Q: The site is a largely helical surface where greasy side chains lie among charged and polar ones. How does a binder cover the first kind while accommodating the second? The target is a bacterial antitoxin VbhA domain-containing protein, and the binder is a nanobody.

Target: MNDIDARLSPDEVAQARERRLVAMHLQEIEGNPLDADDIAMFEMFEREGWSHERCRAHIMERAAIAKSARAAE

Starting nanobody: EVQLVESGGGVVQPGGSLRLSCAASGFTFSEYSMSWVRQAPGKGPEWVSSINLIGGIPLYADSVKGRFTISRDNSKNTLYLQMNSLRPEDTALYYCARDEGPYFGGEYDYSSQGTLVTVSS

Backbone model:
Amino acid sequence: MNDIDARLSPDEVAQARERRLVAMHLQEIEGNPLDADDIAMFEMFEREGWSHERCRAHIMERAAIAKSARAAE
Amino acid sequence: EVQLVESGGGVVQPGGSLRLSCAASGFTFSEYSMSWVRQAPGKGPEWVSSINLIGGIPLYADSVKGRFTISRDNSKNTLYLQMNSLRPEDTALYYCARDEGPYFGGEYDYSSQGTLVTVSS
Repeated sequence: MNDIDARLSPDEVAQARERRLVAMHLQEIEGNPLDADDIAMFEMFEREGWSHERCRAHIMERAAIAKSARAAE
Repeated sequence: EVQLVESGGGVVQPGGSLRLSCAASGFTFSEYSMSWVRQAPGKGPEWVSSINLIGGIPLYADSVKGRFTISRDNSKNTLYLQMNSLRPEDTALYYCARDEGPYFGGEYDYSSQGTLVTVSS
């Protein structure tokens, strides 16, 4: 039941990319542009065709690592 | 079983305020982007606001910027929409939706039934 290893179709990837670009623009207008690391992450998701579930898991893990690094300072 | 149950709708005068709530259960609330969508009488659905996974950054439709504020309380599994400076054009059925995408994707897999907001004299 876990779709983490499933891959998006080329059409699904194209739609995910379009939605990311729109959301990125909306955030930029609000003064919250994605940084280069975030952009590289989404480009990797789109290049590799990762499922939505896998992408969400990666984002959550990255946030947890950043929280742990900040606490260790 | 995924459930989304909203409340807080009602009748308000122009310029007034309302706060909508959307209680979530049956999933790990903090792991999903969440959205508010509205549907005015005789019109199709209109995206209103979302709160994404990357930093929990809110996004708003141009028609509501500066007047509406989306937020979430993960300890209560609840999504909120604070609506200020309400206008008659804001009259609609408001519902919350879970986005299955990793960002603001607009791919809602579950949504609530909706709560009616009427802005009139």

A: All structures and binding outcomes here are computed, not measured. Numbering runs sequentially along each chain, without an antibody scheme. Every change is to the binder, and each round builds on the best version so far, the working design.

Q: The first round is E31→D in CDR1, with I57→A and L59→I around CDR2. E31 grazes target R56 and M60, I57 meets target Q27 and N32, and L59 covers target A23, L26 and Q27. Would I regret ordering it?

A: No, predicted binding improves, and all three carry forward. D31 settles against target M60, A57 keeps both partners, and I59 retains target L26 and Q27. Compact side chains may fit better here, though no change is isolated.

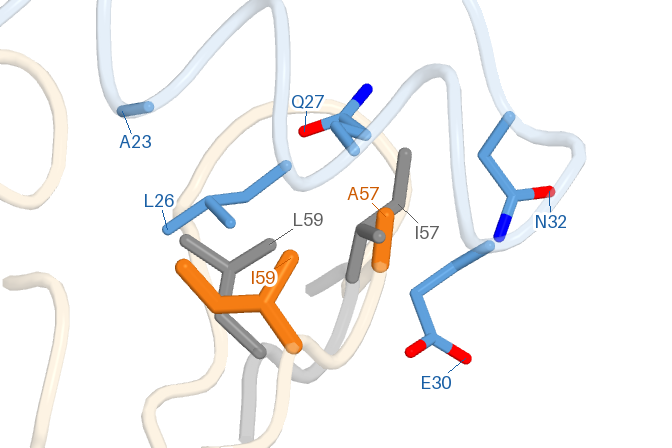
L59→I and I57→A near target A23, L26, Q27 and N32, with old side chains gray, new ones orange and target residues blue. Each close-up shows one of several predicted models, with close polar atoms joined by dashes; only those that persist from model to model count as bonds in the text.

Q: In CDR2, N52 hydrogen-bonds to target Q27, and P58 skims target E30 and N32. How does N52→Y with P58→L rank against the working design?

A: The working design is predicted to bind far more strongly. The variant cannot be placed reliably, so its contacts are unknown. Tyrosine may be too bulky, or leucine may suit position 58 poorly.

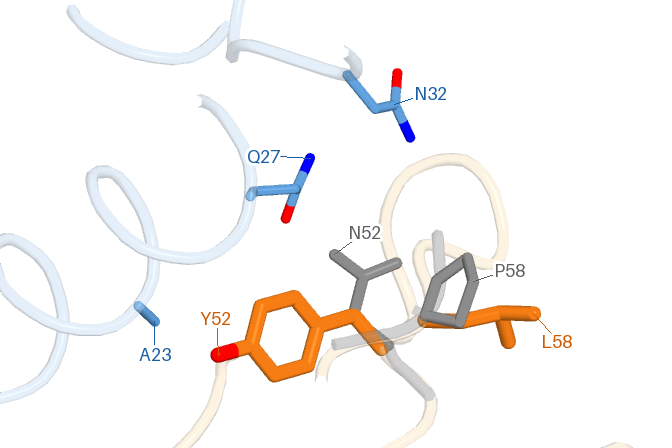
N52→Y and P58→L near target A23, Q27 and N32.

Q: Would L53→E, with P102→W and Y103→M in CDR3, be preferred? L53 touches target R56, and P102 meets target F42, H52 and C55. Y103 lies among target R20, A23, M24, L34 and F42, hydrogen-bonding to Q27.

A: No, the working design is expected to bind far better. No dependable arrangement emerges. Methionine lacks tyrosine's ring and hydroxyl, while tryptophan may crowd the space proline fills.

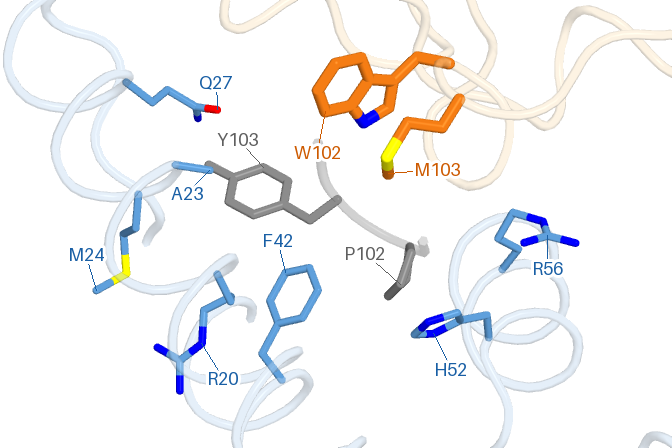
Y103→M and P102→W laid onto the earlier pose, near target R20, Q27, F42 and H52.

Q: P58 brushes target E30 and N32, and G101 in CDR3 brushes target H52 and R56. Claim: P58→L with G101→E makes a better binder. Agree?

A: Disagree; modelled binding is far worse, with no trustworthy placement. Glutamate may not fit where glycine does, but P58→L, shared with an earlier loss, is also suspect.

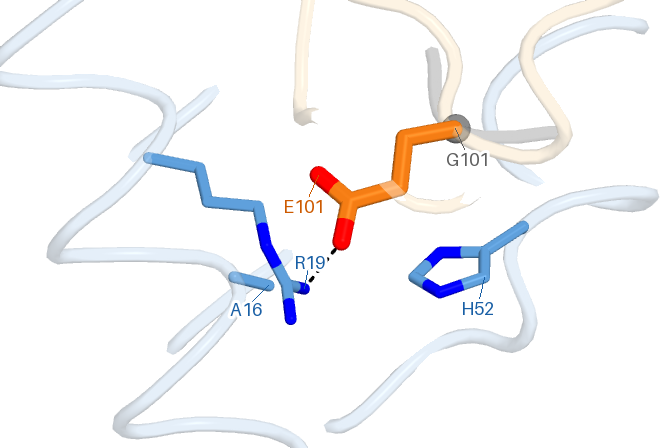
G101→E near target A16, R19 and H52.

Q: In CDR3, G105's backbone hydrogen-bonds to target R19, and E107 forms a salt bridge with it. What do G105→L and E107→D do to predicted affinity?

A: It rises, and both are kept. The two links to target R19 persist, while binder P102 loses target F42. These contacts don't explain the gain.

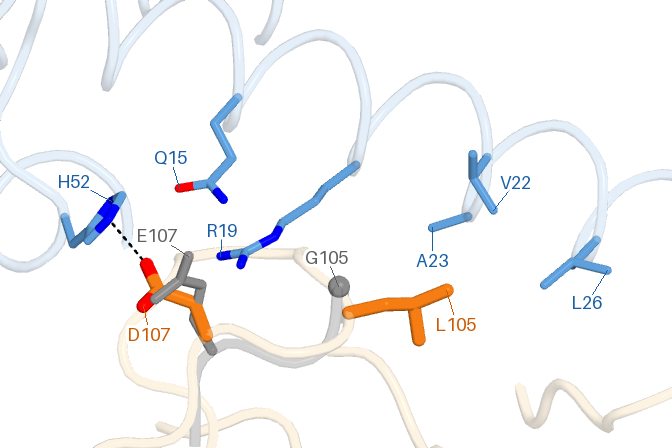
G105→L and E107→D near target Q15, R19 and H52.

Q: Would I regret D31→E, I54→L and L105→P? D31 grazes target R56 and M60, I54 in CDR2 rests against target F42 and I59, and L105's backbone bonds to target R19.

A: Probably; predicted binding gets far worse, and the binder's position is uncertain. Proline restricts the backbone and lacks an amide hydrogen, so it may disrupt the link to target R19.

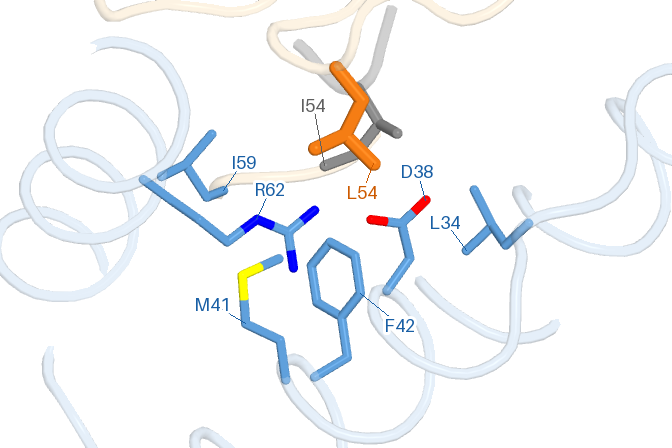
I54→L near target D38, F42 and I59.

Q: Rank just I54→L and D107→E against the working design. I54 touches target F42 and I59, and D107 pairs with target R19.

A: The working design is predicted to be stronger. E107 keeps the salt bridge, but L54 trades target F42 for M60. The hydrogen bonds from binder N52 to target Q27 and binder L105 to target R19 vanish, suggesting a shifted fit.

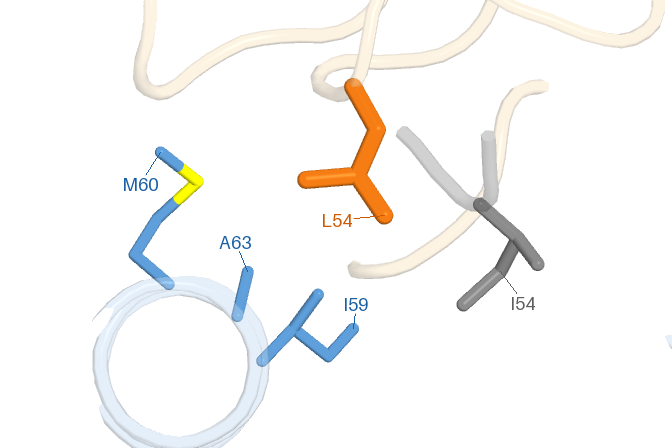
I54→L near target I59, M60 and A63, with the old binder laid onto the new pose.

Q: Would N52→L together with I54→L and D107→E be preferred? That also replaces the asparagine bonded to target Q27.

A: Yes, it binds better in the prediction and becomes the working design. L52 only skims target A23 and Q27, but L54 holds target F42 and I59, and E107 adds a hydrogen bond to target Q15 beside its salt bridge. N52→L alone separates this from the previous variant, so it earns the credit in this combination, perhaps by letting neighboring residues seat better.

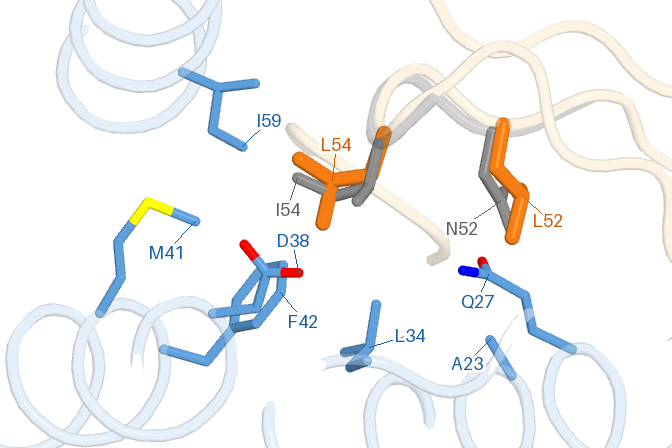
I54→L and N52→L near target A23, Q27, F42 and I59.

Q: D31 touches target M60, binder I59 covers target A23, L26 and Q27, and L105 now meets target Q15, A16 and H52. Claim: D31→E, I59→F and L105→H improve binding. Agree?

A: Disagree; predicted binding is far worse. E31 keeps target M60, but F59 loses target Q27, H105 loses target H52, and binder L54 leaves target F42. The rings may fit poorly where branched side chains sit.

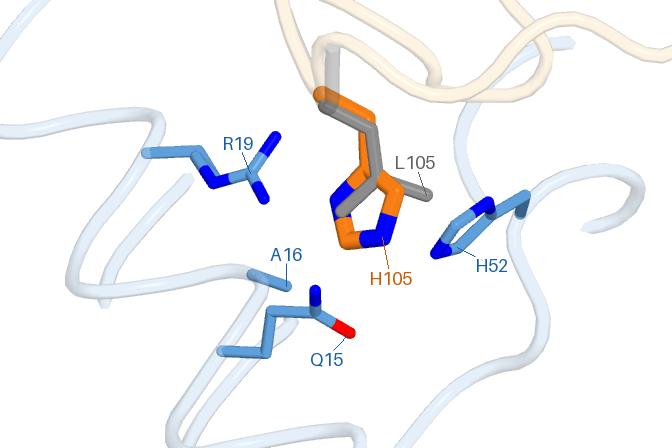
L105→H near target Q15, A16, R19 and H52.

Q: Describe the effect of L53→P, F104→L and E107→S. L53 contacts target R56 and M60, F104 in CDR3 lies against target R19 and A23, and E107 links to target Q15 and R19.

A: Predicted affinity falls steeply, without a credible bound arrangement. Serine cannot form the salt bridge, and losing the ring or constraining CDR2 may add to the cost.

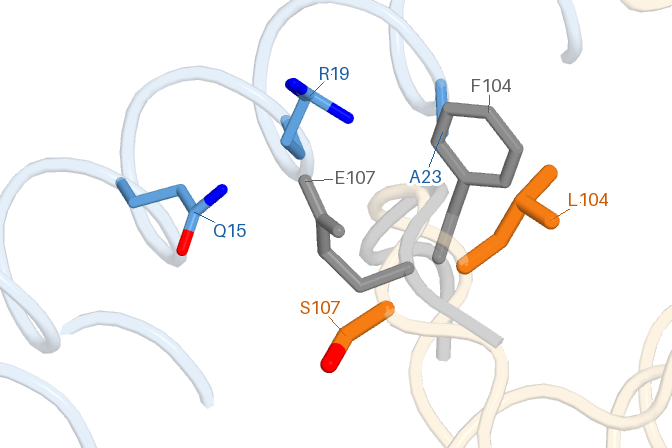
F104→L and E107→S laid onto the earlier pose, near target Q15, R19 and A23.

Q: Would I regret F104→Q, L105→Q and E107→L? All three existing residues engage target R19.

A: Probably; computed binding gets worse. Both glutamines make only glancing contact, and L107 touches target H52 with no salt bridge. A loosened hold on target R19 is the likely cause.

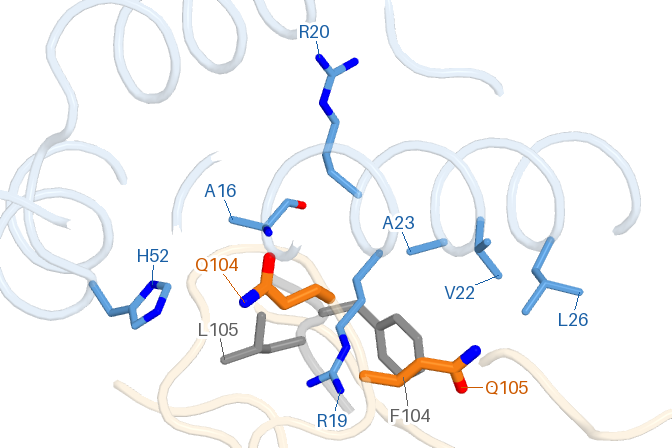
L105→Q and F104→Q near target A16, R19, A23 and H52.

Q: How does I59→M with Y103→H and F104→L rank? The existing residues all touch target A23, and Y103 also reaches target R20, Q27, L34 and F42.

A: The working design is far stronger in the prediction, and the variant's placement is unresolved. Histidine and leucine may leave space that the larger rings fill.

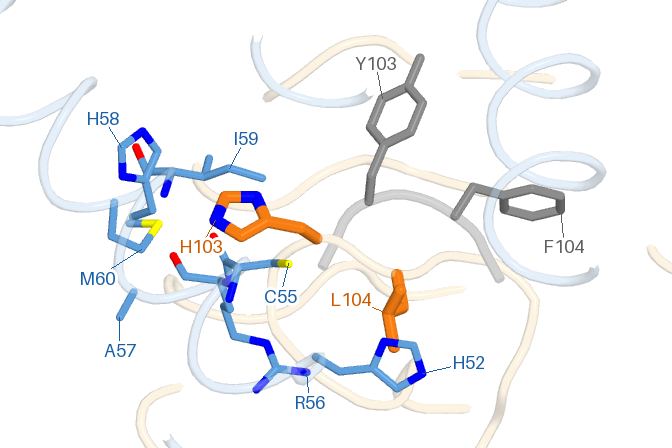
Y103→H and F104→L laid onto the earlier pose, with target H52, C55, R56 and I59 drawn.

Q: Would L54→H with P58→N be preferred? L54 sits against target F42 and I59, while P58 just reaches target E30.

A: No, the working design is expected to bind far better. There are no reliable contacts to read, but polar histidine plausibly suits that greasy patch poorly.

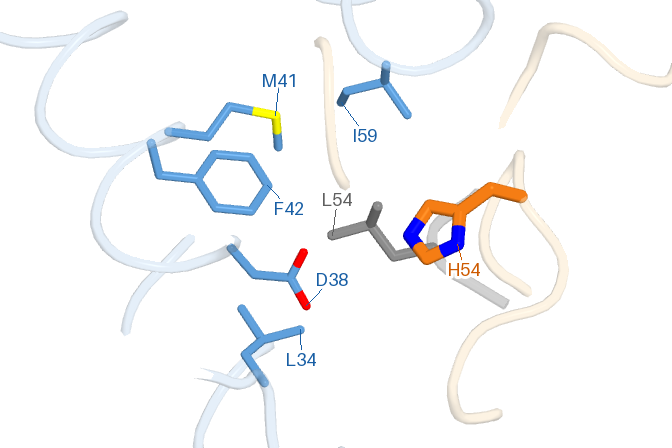
L54→H laid onto the earlier pose, near target D38, F42 and I59.

Q: P58 grazes target E30, and E100 in CDR3 has a backbone hydrogen bond with target R56. Claim: P58→K with E100→A makes a better binder. Agree?

A: Agree, predicted binding improves, and both carry forward. K58 still only grazes target E30, so no salt bridge is evident. A100 keeps the backbone bond, which apparently needs no glutamate. Binder L53 gains target I59 and binder L54 gains target D38, suggesting a closer CDR2 fit.

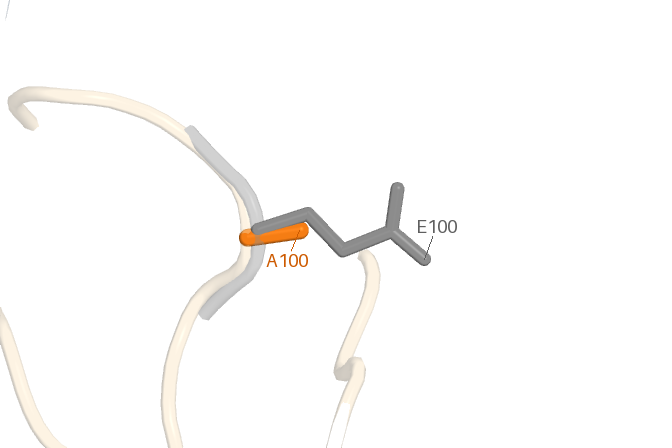
E100→A, with no target residue close enough to be drawn.

Q: What follows from L53→S and I59→M? L53 touches target I59 and M60; the binder's own I59 covers target A23, L26 and Q27.

A: Predicted affinity drops sharply, leaving no convincing placement. Serine probably gives up nonpolar contact, and flexible methionine may fit less snugly than isoleucine.

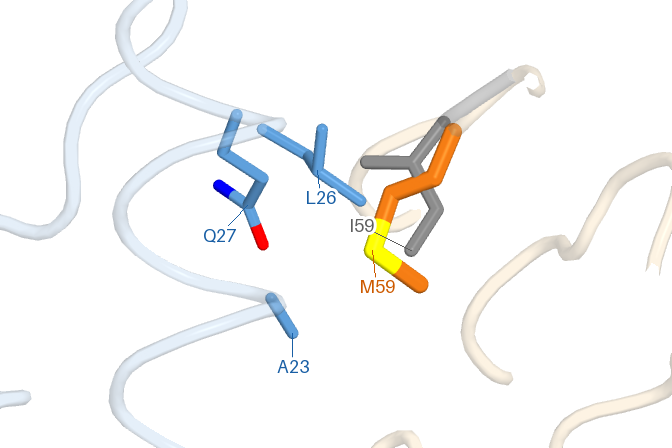
I59→M laid onto the earlier pose, near target A23, L26 and Q27.

Q: Would I regret I59→L, A100→K and L105→P? Binder I59 covers that same patch, A100 bonds to target R56, and L105 bonds to target R19 while touching Q15, A16 and H52.

A: Probably; modelled binding gets far worse. L59 loses target A23, while K100 keeps its bond and touches target H52. P105 loses leucine's contacts and the backbone bond, supporting the suspicion about proline without isolating it.

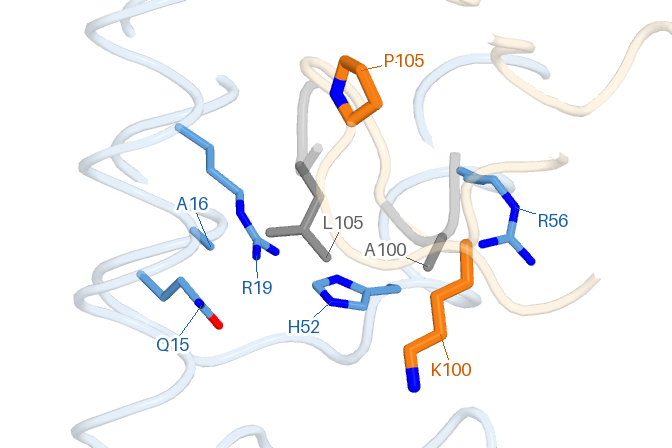
L105→P and A100→K near target Q15, R19, H52 and R56.

Q: Rank P102→T with Y103→W. P102 rests against target H52, C55 and R56. Y103 meets target R20, A23, L34 and F42 and bonds to Q27.

A: The working design is predicted to bind far more strongly, and the variant has no settled position. Threonine may loosen the loop, while tryptophan lacks the hydroxyl and may be too large.

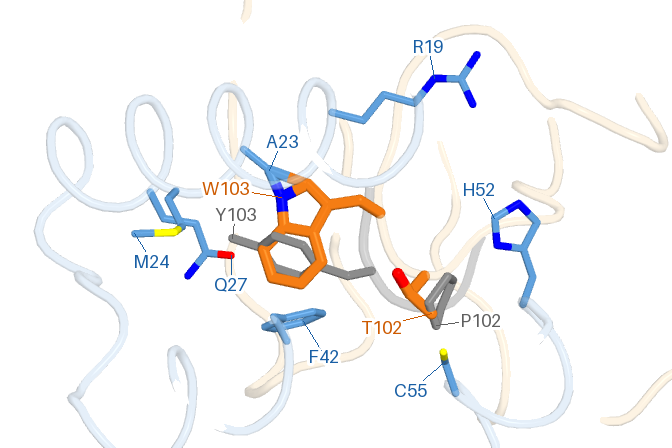
Y103→W and P102→T laid onto the earlier pose, near target A23, Q27, F42 and H52.

Q: Which design comes out best overall?

A: The one carrying E31→D, N52→L, I54→L, I57→A, P58→K, L59→I, E100→A and G105→L, with position 107 back at glutamate. It is predicted to bind far better than the start, with moderate confidence in its interface.

Final nanobody: EVQLVESGGGVVQPGGSLRLSCAASGFTFSDYSMSWVRQAPGKGPEWVSSILLLGGAKIYADSVKGRFTISRDNSKNTLYLQMNSLRPEDTALYYCARDAGPYFLGEYDYSSQGTLVTVSS

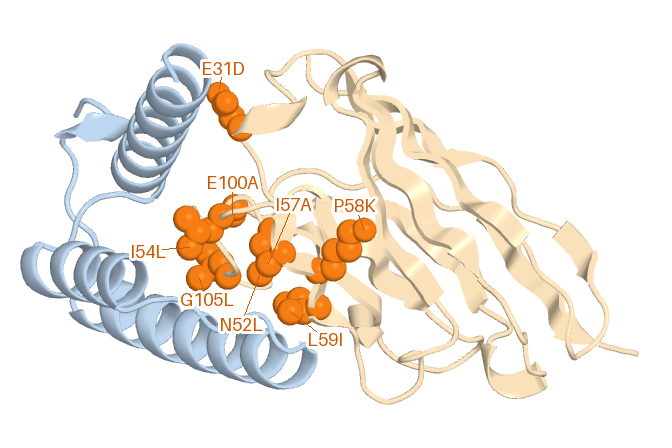
The final complex, with the target pale blue, the binder pale orange and side chains that differ from the start as orange spheres.

Q: What does this target want from a binder?

A: In CDR3, the predictions favor P102 against target H52 and C55, and Y103 reaching target L34 and F42 while bonding to Q27. Around target R19 they favor aromatic F104, leucine with its backbone bond at 105, and an acid at 107. Small A100 and G101 suffice for backbone bonds with target R56.

Around CDR2, they favor branched nonpolar side chains: leucine at 52, L53 on target I59 and M60, L54 on target F42 when binder L52 accompanies it, and binder I59 on target A23, L26 and Q27.

They disfavor variants with proline at 53 or 105, polar residues at 53 or 54, aromatic rings at 52 or 59, or replacements at 102 through 104. Those changes come in groups, so each individual warning is an inference.